# Reshaping a minibinder against a DUF3221 domain

An isoleucine sits in a loop of the target, a DUF3221 domain-containing protein from Halalkalibacter. The site around it includes a pair of helical phenylalanines and strands bearing acidic and aromatic side chains. The starting design was a helical minibinder of 76 residues.

Target sequence: MVLCLSLVLLKNYDTEKLDNPTDFFNGGDFEGYAVKTEGNSILITNNISGDNMGVWLSSTEPITIELGQYVRVWYKNNQALGSSPAKAELDRFEMINENNYSNSALTYDKAIQKALKEIENNDQFQAPVIKSIIYDDVTNTWSIEVGRMQNDYSITINVDDQN

Starting binder: MAEYDLKEAGVTEEQLEALEAAAEKVAERFPSLEEFRQRPYQLMAAGRAAGLTRQQFKRFLDANPEFVEEIKEKIR

The predicted pose of the binder on its target:
Amino acid sequence: MVLCLSLVLLKNYDTEKLDNPTDFFNGGDFEGYAVKTEGNSILITNNISGDNMGVWLSSTEPITIELGQYVRVWYKNNQALGSSPAKAELDRFEMINENNYSNSALTYDKAIQKALKEIENNDQFQAPVIKSIIYDDVTNTWSIEVGRMQNDYSITINVDDQN
Amino acid sequence: MAEYDLKEAGVTEEQLEALEAAAEKVAERFPSLEEFRQRPYQLMAAGRAAGLTRQQFKRFLDANPEFVEEIKEKIR
């Protein structure tokens, strides 16, 4: 009984006690890939069903998010300026990791980081958006489609799967 | 409409059922299309709840553009 109640509380915590909007929607104010830094700010972007979105996050402390990482972020006071990209102060973040790229030497975030390096000085990509990530384990090559927030223009950057 | 292309995205029938259930919750939580358009990233939570990776869900949406339109119709 006690073991069953403890197990039921853990399982039903996901079904009974966690059936609230925050748990279902992961509780963040935004989520996406980190794609650019400027000073003490980092740009997070996402593309969902053709909609490009982004937020510049500032902080008075060093931001430990690295380019290429997919993160869920919370704004201080749940407040953002409604520009495009939006602007907010970073309260906290967490990584949303996925392990679906078997046999690759790079993790997905490192592959994206390499792709972003190739366009870091390209004025056409001032607000990059990661649209697609494909790893080909026959050629050991990443194909990363990088768009931009202002329209549907994109390019595909090939990254060799090596450190 | 449940005639979605699952093969391109590598989505199972079980995952589709979970995704449709999660998408119903998404539709129920938005009071208007305007609020949905401002927060479409909330669909990523539905994909994760169904056990899809980001790339599986992205491929599913690309292959099945009617999926999001059906969600929008349930909102308004």

Every structure and change in binding described here was computed, and none was measured. Each trial mutated the parent, meaning the best design up to that point, and was compared with it. Mutated positions and numbered helices always belong to the binder.

## Trial 1: K to E at position 25 and R to A at position 29

These helix 1 mutations were predicted to strengthen binding, and the variant became the parent. K25 had rested against target F24, and R29 against target P21 and F25, whereas neither replacement kept a lasting contact. The binder's K58 also moved its hydrogen bond from the side chain of target N47 to its backbone. The contacts did not explain the gain, and neither mutation could be credited alone.

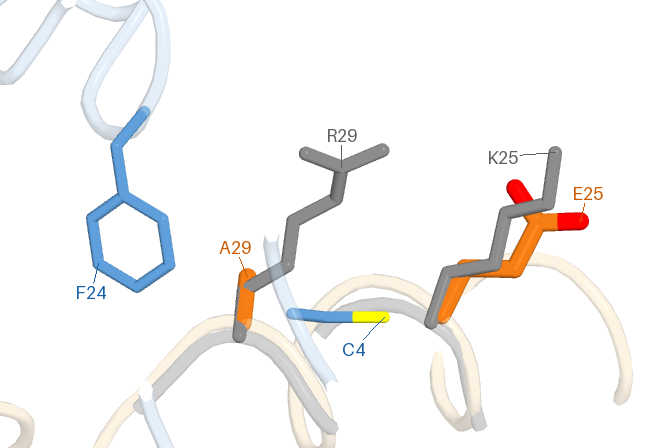
K to E at position 25 and R to A at position 29 near target C4 and F24, with the old binder laid onto the new pose, old side chains gray, new ones orange and target residues blue. Only one of the repeated predictions is pictured each time, with dashes for its possible hydrogen bonds; the discussion ignores those that don't recur across predictions.

## Trial 2: E to L at position 28 and Q to W at position 55

Predicted affinity was lower with this pair, and the parent stayed. Position 28, in helix 1, had scarcely reached the target. In helix 4, Q55 had hydrogen-bonded to target Y33 and the backbone of I133. Tryptophan kept the Y33 bond and lay against target Y33, S132 and I133, but lost the backbone bond. Its extra surface may not have repaid that loss.

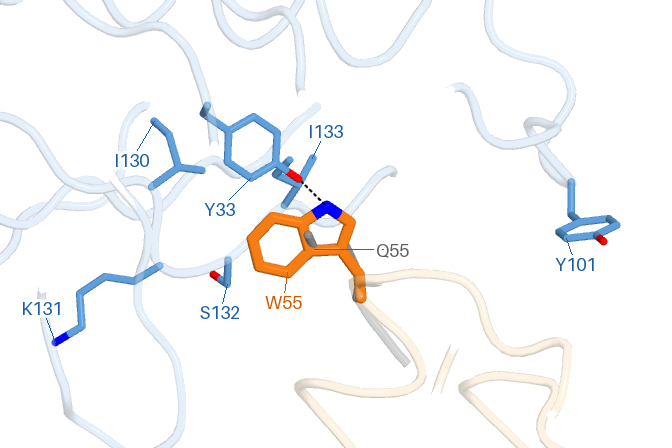
Q to W at position 55, with target Y33, S132 and I133 among the residues drawn.

## Trial 3: M to N at position 44 and R to P at position 54

By the model, this variant was much less likely to bind. N44, in helix 3, kept methionine's contacts with target E31 and I48 and added hydrogen bonds to E31 and Y70. In helix 4, however, R54 had hydrogen-bonded to target Y33 and the backbone of I96, and held E98 by both a salt bridge and a backbone hydrogen bond. Proline, lacking both a charge and a backbone NH, merely touched target Y70 and E98, and the binder shifted. Losing that network was the likelier cause.

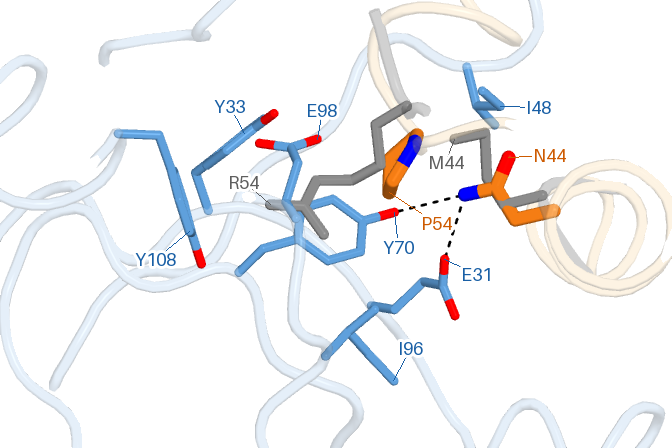
M to N at position 44 and R to P at position 54, with target E31, Y33, I48, Y70, I96 and E98.

## Trial 4: A to K at position 29 and Y to N at position 41

Together these mutations raised predicted affinity, and both were carried forward. K29 reached target F24 and F25, which alanine had not. In helix 3, Y41 had hydrogen-bonded to the backbone of target D29, while the smaller N41 bonded to the backbone of G28, F30 and E31. The binder settled differently, bringing its P40 against target F30 and N46. An amide both donates and accepts hydrogen bonds, which plausibly suited this exposed backbone, although its contribution was not isolated.

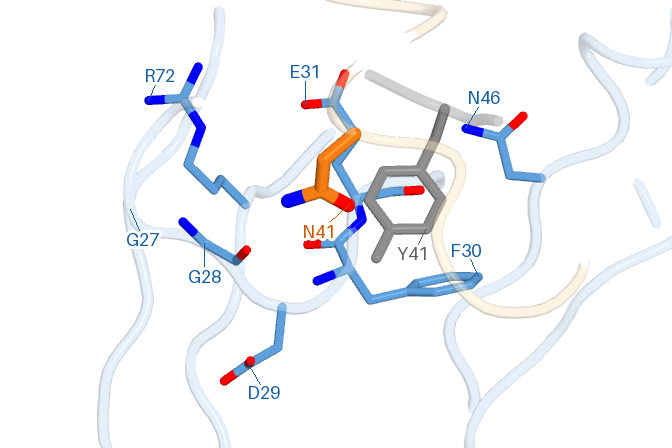
Y to N at position 41 beside target G27, G28, D29, F30 and E31.

## Trial 5: Q to Y at position 38 and L to R at position 52

The pair was predicted to weaken binding greatly, and the model could no longer place the binder reliably. Q38, in helix 2, had only brushed target D29, F30 and G82, and L52, in a loop, had grazed target E98. Such faint contacts did not account for the result. One possibility was that the leucine supported the binder's own fold.

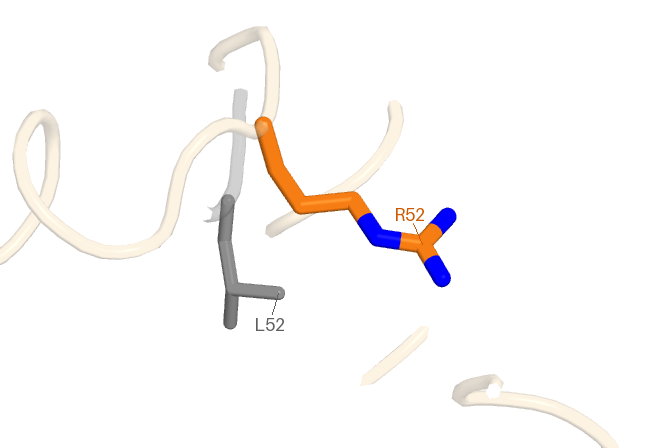
L to R at position 52, with the variant laid onto the parent's pose and no target residue close enough to draw.

## Trial 6: R to K at position 39 and F to L at position 57

Predicted affinity fell sharply with these substitutions. In the loop before helix 3, R39 had formed a salt bridge with target D29 and a hydrogen bond to the backbone of G28. Lysine kept only the salt bridge. L57, in helix 4, still touched target I48 as phenylalanine had, but the binder moved. Preserving charge and hydrophobicity was evidently insufficient, perhaps because side-chain shape mattered too.

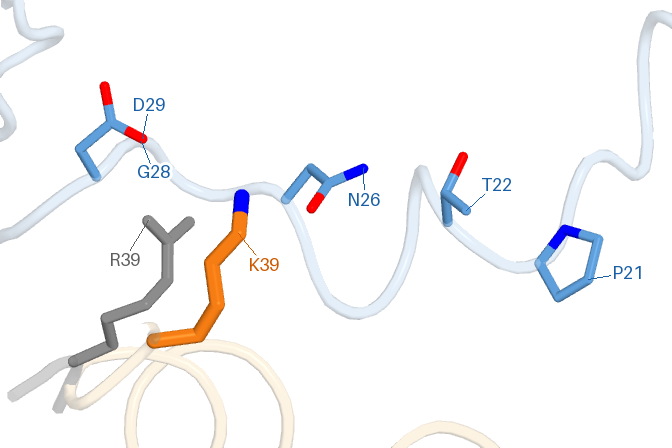
R to K at position 39 near target G28 and D29.

## Trial 7: R to K at position 48 and L to Q at position 61

The model rated this variant far less likely to bind. The binder's R48, in helix 3, had paired with target E31 and lain against I96, despite the nearby positive charge of target R72. Lysine lost both favorable contacts but stayed near R72. In helix 4, Q61 kept leucine's contact with target I48 and added a hydrogen bond to its backbone. The binder shifted, and the uncompensated repulsion may have contributed to the loss.

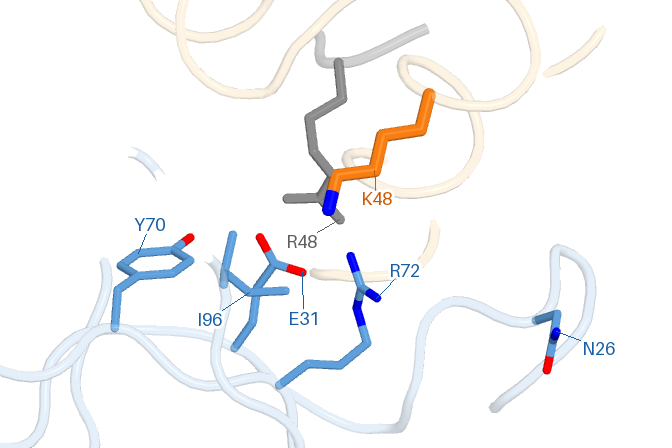
R to K at position 48, with target E31, R72 and I96.

## Trial 8: R to Y at position 37 and R to V at position 39

Replacing both arginines was predicted to weaken binding severely. Y37, in helix 2, leaned on target M53, which R37 had only skimmed along with D51. V39 could supply neither the salt bridge to target D29 nor the hydrogen bond to G28, and the binder changed position. Removing positive charge beside these aspartates was a plausible cost.

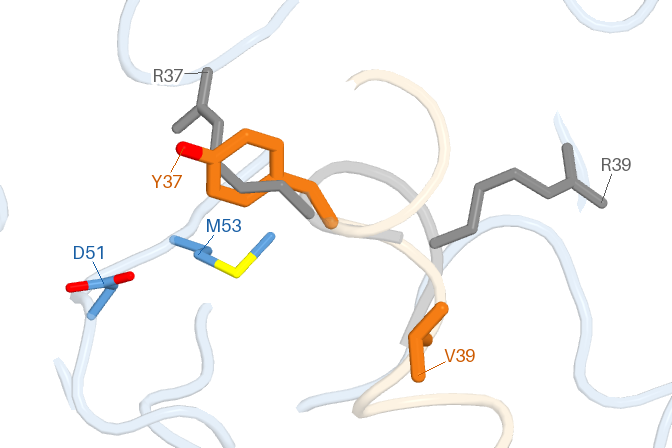
R to Y at position 37 and R to V at position 39, with target D51 and M53 and the old binder laid onto the new pose.

## Trial 9: R to H at position 54

This single mutation made binding much less likely in the model. Histidine still lay against target Y70 and E98, but the hydrogen bonds to Y33, I96 and E98 vanished along with the salt bridge, and the binder was displaced. Shorter and mostly uncharged, histidine apparently could not span the partners that arginine had joined.

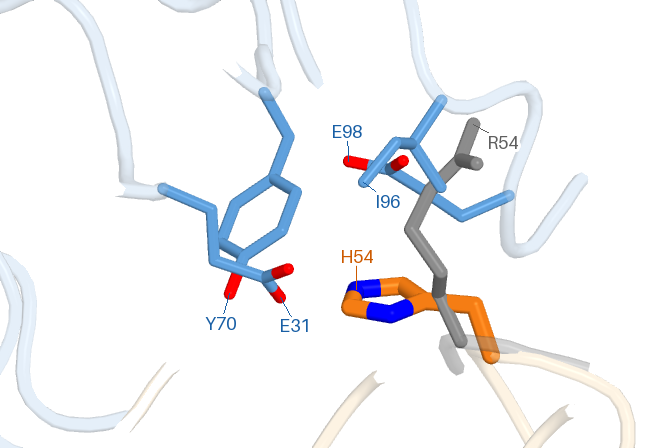
R to H at position 54 near target Y70, I96 and E98, with the old binder laid onto the new pose.

## Trial 10: F to Y at position 57

Adding one hydroxyl group lowered predicted affinity steeply. F57 had sat against target I48, whereas tyrosine held no consistent target contact and the binder moved. The space beside this isoleucine seemed to suit a wholly nonpolar ring, since a hydroxyl needs both room and a hydrogen-bonding partner.

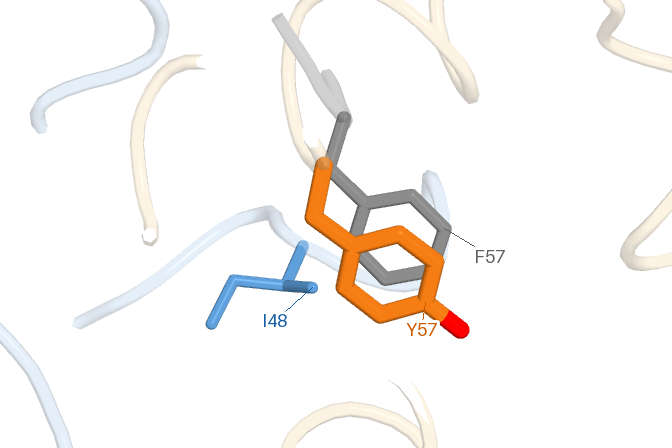
F to Y at position 57 beside target I48.

## Trial 11: R to M at position 39 and F to K at position 57

With these mutations the binder was far less likely to bind, by the model, and had no dependable placement. Methionine removed the group that had engaged target G28 and D29, while lysine put a charge where a ring had met target I48. Either could have been responsible.

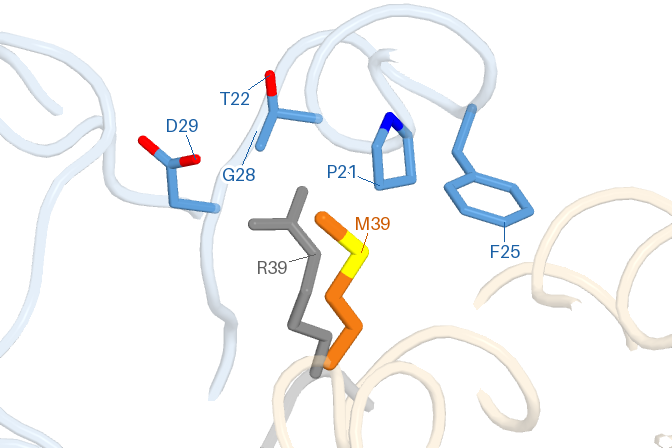
R to M at position 39 near target G28 and D29, with the variant laid onto the parent's pose.

## Trial 12: K to R at position 29

Restoring the original arginine was predicted to weaken binding substantially. K29 had touched both target F24 and F25, but arginine reached only F24, and the binder's F30 and Q42 also lost contact with target F25. Since the charge was unchanged, the bulkier guanidinium group may have fitted poorly here.

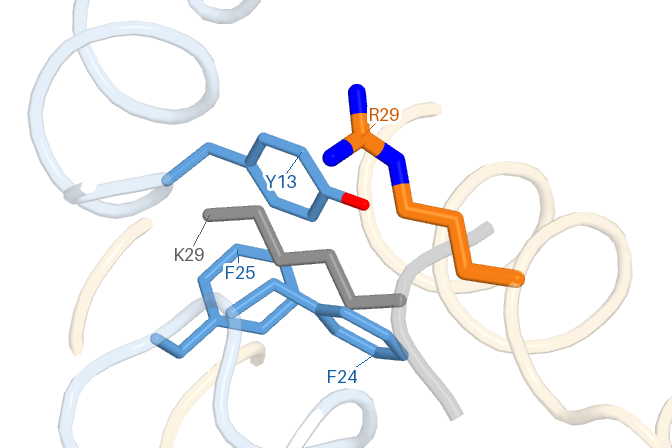
K to R at position 29 beside target F24 and F25.

## Trial 13: T to I at position 53

Predicted affinity was far lower with isoleucine, and the position of the binder became uncertain. T53, in the loop before helix 4, had touched target N100, which hardly explained so large an effect. Threonine often caps the start of a helix with its hydroxyl, so isoleucine may have unsettled the helix carrying the binder's R54.

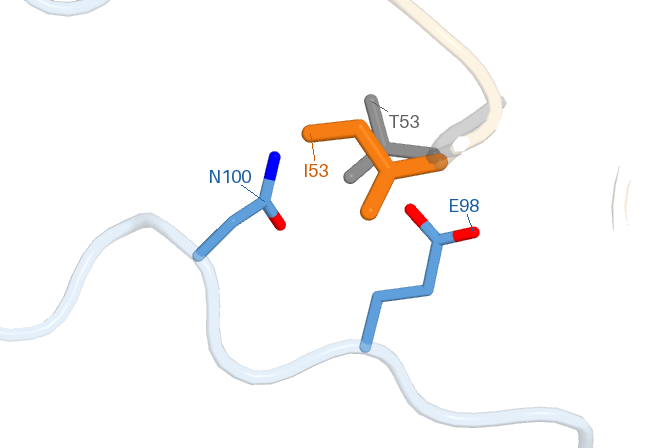
T to I at position 53 near target E98 and N100, with the variant laid onto the parent's pose.

## Trial 14: R to N at position 39 and A to S at position 45

A large drop in predicted affinity followed these mutations. The short, neutral N39 only grazed target G28 and D29, losing arginine's hydrogen bond and salt bridge. Position 45, in helix 3, had no stable target contact before or after. The contacts therefore pointed to position 39, though an effect of serine on the helix could not be excluded.

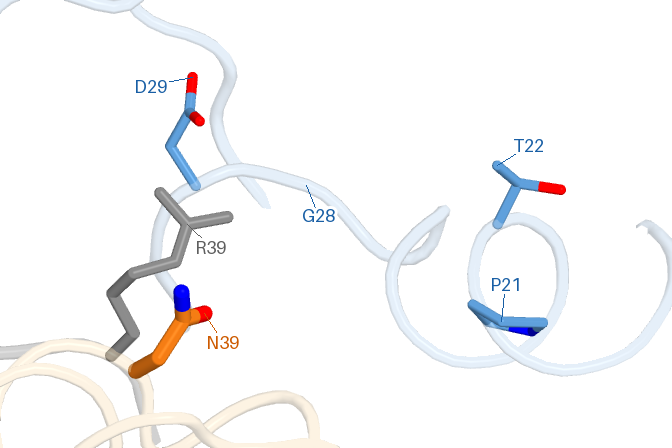
R to N at position 39 near target G28 and D29.

## Trial 15: K to E at position 29

Reversing this charge made the binder more likely to bind, by the model, and the variant became the parent. Lysine had lain against target F24 and F25, while glutamate just brushed F25. Elsewhere, the binder's P40 gained contact with target E31, and its K58 hydrogen-bonded to both the side chain and backbone of target N47. The benefit may thus have been indirect. The binder's F30 lost target F25, as in trial 12, so that loss alone was unlikely to explain the earlier result.

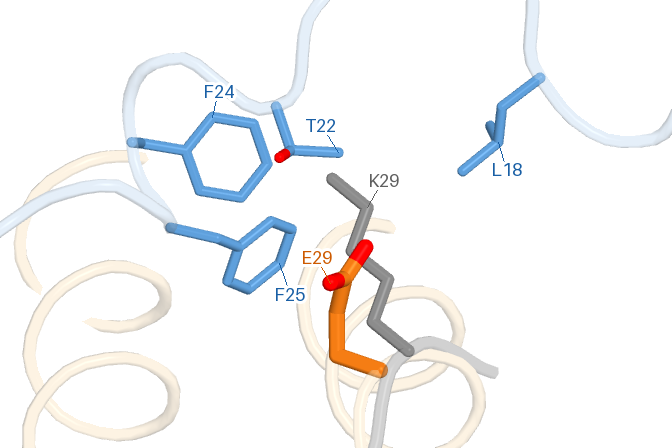
K to E at position 29, with target L18, T22, F24 and F25.

## Trial 16: E to K at position 25 and N to F at position 41

This combination was predicted to weaken binding markedly. K25 regained its contact with target F24. N41 had by now been hydrogen-bonding to the backbone of target G27, G28, F30 and E31, and phenylalanine could only lie against D29, F30 and E31. The binder shifted, and its P40 left target F30, E31 and N46. The result was consistent with a need for a polar group at position 41.

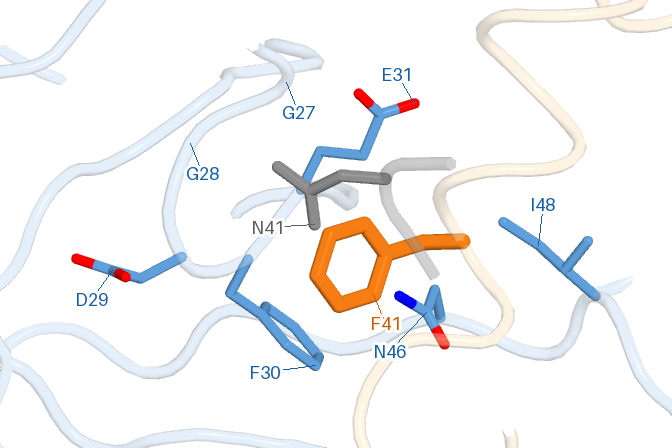
N to F at position 41 beside target G27, G28, D29, F30 and E31.

## Trial 17: F to I at position 36 and R to A at position 54

Binding became much less likely, by the model, with these smaller side chains. In helix 2, I36 lost the contact phenylalanine had made with target S49. A54 still touched target Y70 and kept the backbone hydrogen bond to E98, but arginine's side-chain bonds disappeared. The binder moved, and a new salt bridge from its R48 to target E98 apparently did not compensate.

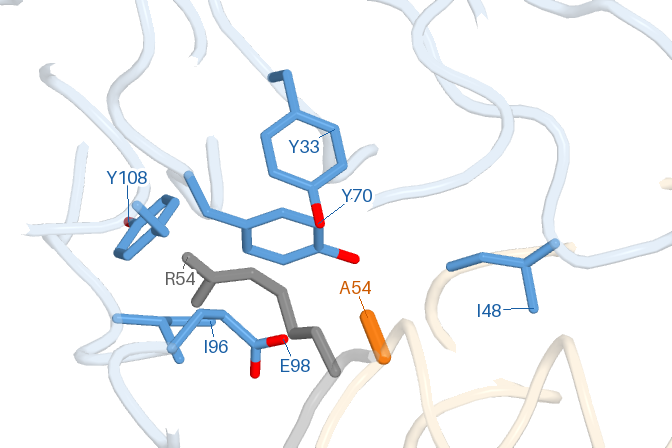
R to A at position 54, with target Y33, Y70, I96 and E98.

## Trial 18: E to H at position 29 and M to T at position 44

Predicted affinity was much lower for this pair. H29 picked up a contact with target F24, but T44 touched only target E31, whereas methionine had also reached I48. The binder shifted, drawing its P40 away from target F30, E31 and N46. A short, branched side chain may have filled methionine's place poorly, although the two effects were not separated.

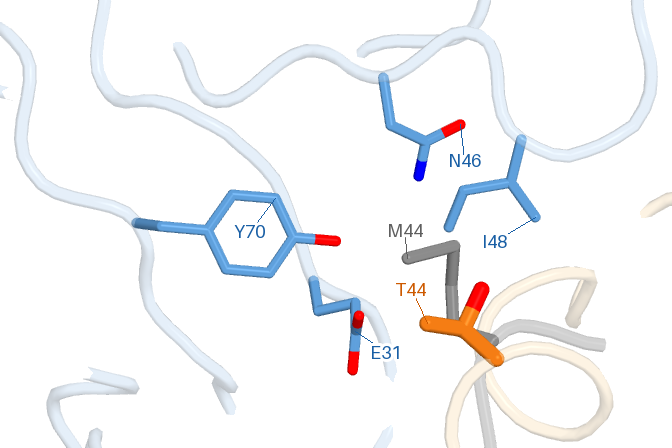
M to T at position 44, with target E31, N46, I48 and Y70.

## Trial 19: E to A at position 28 and E to R at position 29

These helix 1 mutations were predicted to weaken binding greatly. Position 28 held no target contact with either residue, and R29 lay against target F25 more fully than glutamate had. Meanwhile the binder's R39 and N41 lost hydrogen bonds to the backbone of target G28 and F30, respectively, and its P40 lost target E31. As in trial 12, arginine at position 29 accompanied weaker contacts elsewhere.

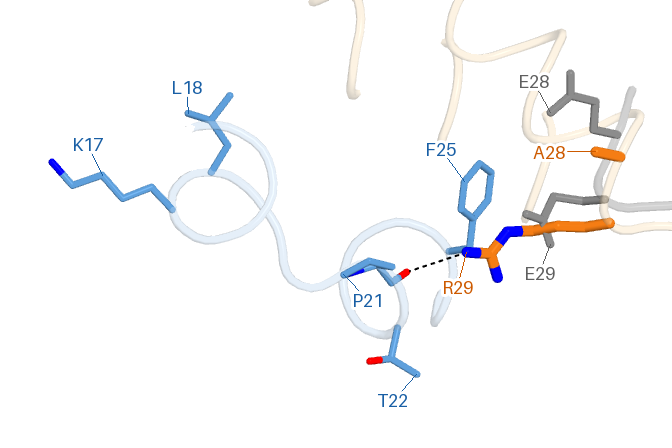
E to A at position 28 and E to R at position 29, with target K17, L18, P21, T22 and F25.

## The final design

The best design was the variant from trial 15, which carried K to E at position 25, R to E at position 29 and Y to N at position 41. Its predicted affinity was far higher than that of the starting binder, and its interface was modelled with confidence.

Final binder: MAEYDLKEAGVTEEQLEALEAAAEEVAEEFPSLEEFRQRPNQLMAAGRAAGLTRQQFKRFLDANPEFVEEIKEKIR

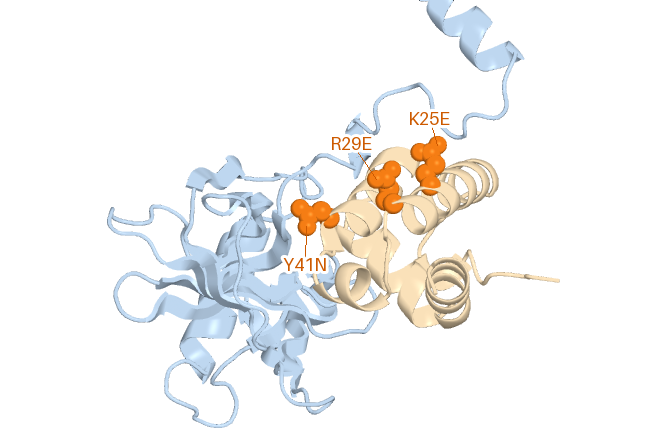
The whole final complex, with the target pale blue, the binder pale orange and side chains that differ from the start shown as orange spheres.

## What this target wants from a binder

The predictions favored a nonpolar cluster around target I48, formed by the binder's M44, F57 and L61, with polar anchors nearby. Single mutations gave the clearest support to phenylalanine at position 57, arginine at 54 reaching target Y33, I96 and E98, and threonine at 53. Paired mutations suggested keeping asparagine at 41 against the target backbone from G27 to E31, arginine at 39 beside target G28 and D29, arginine at 48 opposite target E31, and glutamine at 55 against target I133.

In helix 1, the model favored glutamate at position 29, alongside glutamate at 25, even though these made little contact with the target. It disfavored arginine at 29, polar groups at 57, and every replacement tried for R39 or R54. Extra contact with the target's F24 and F25 was no dependable guide, and even conservative substitutions were predicted to be costly when the anchoring contacts were disturbed.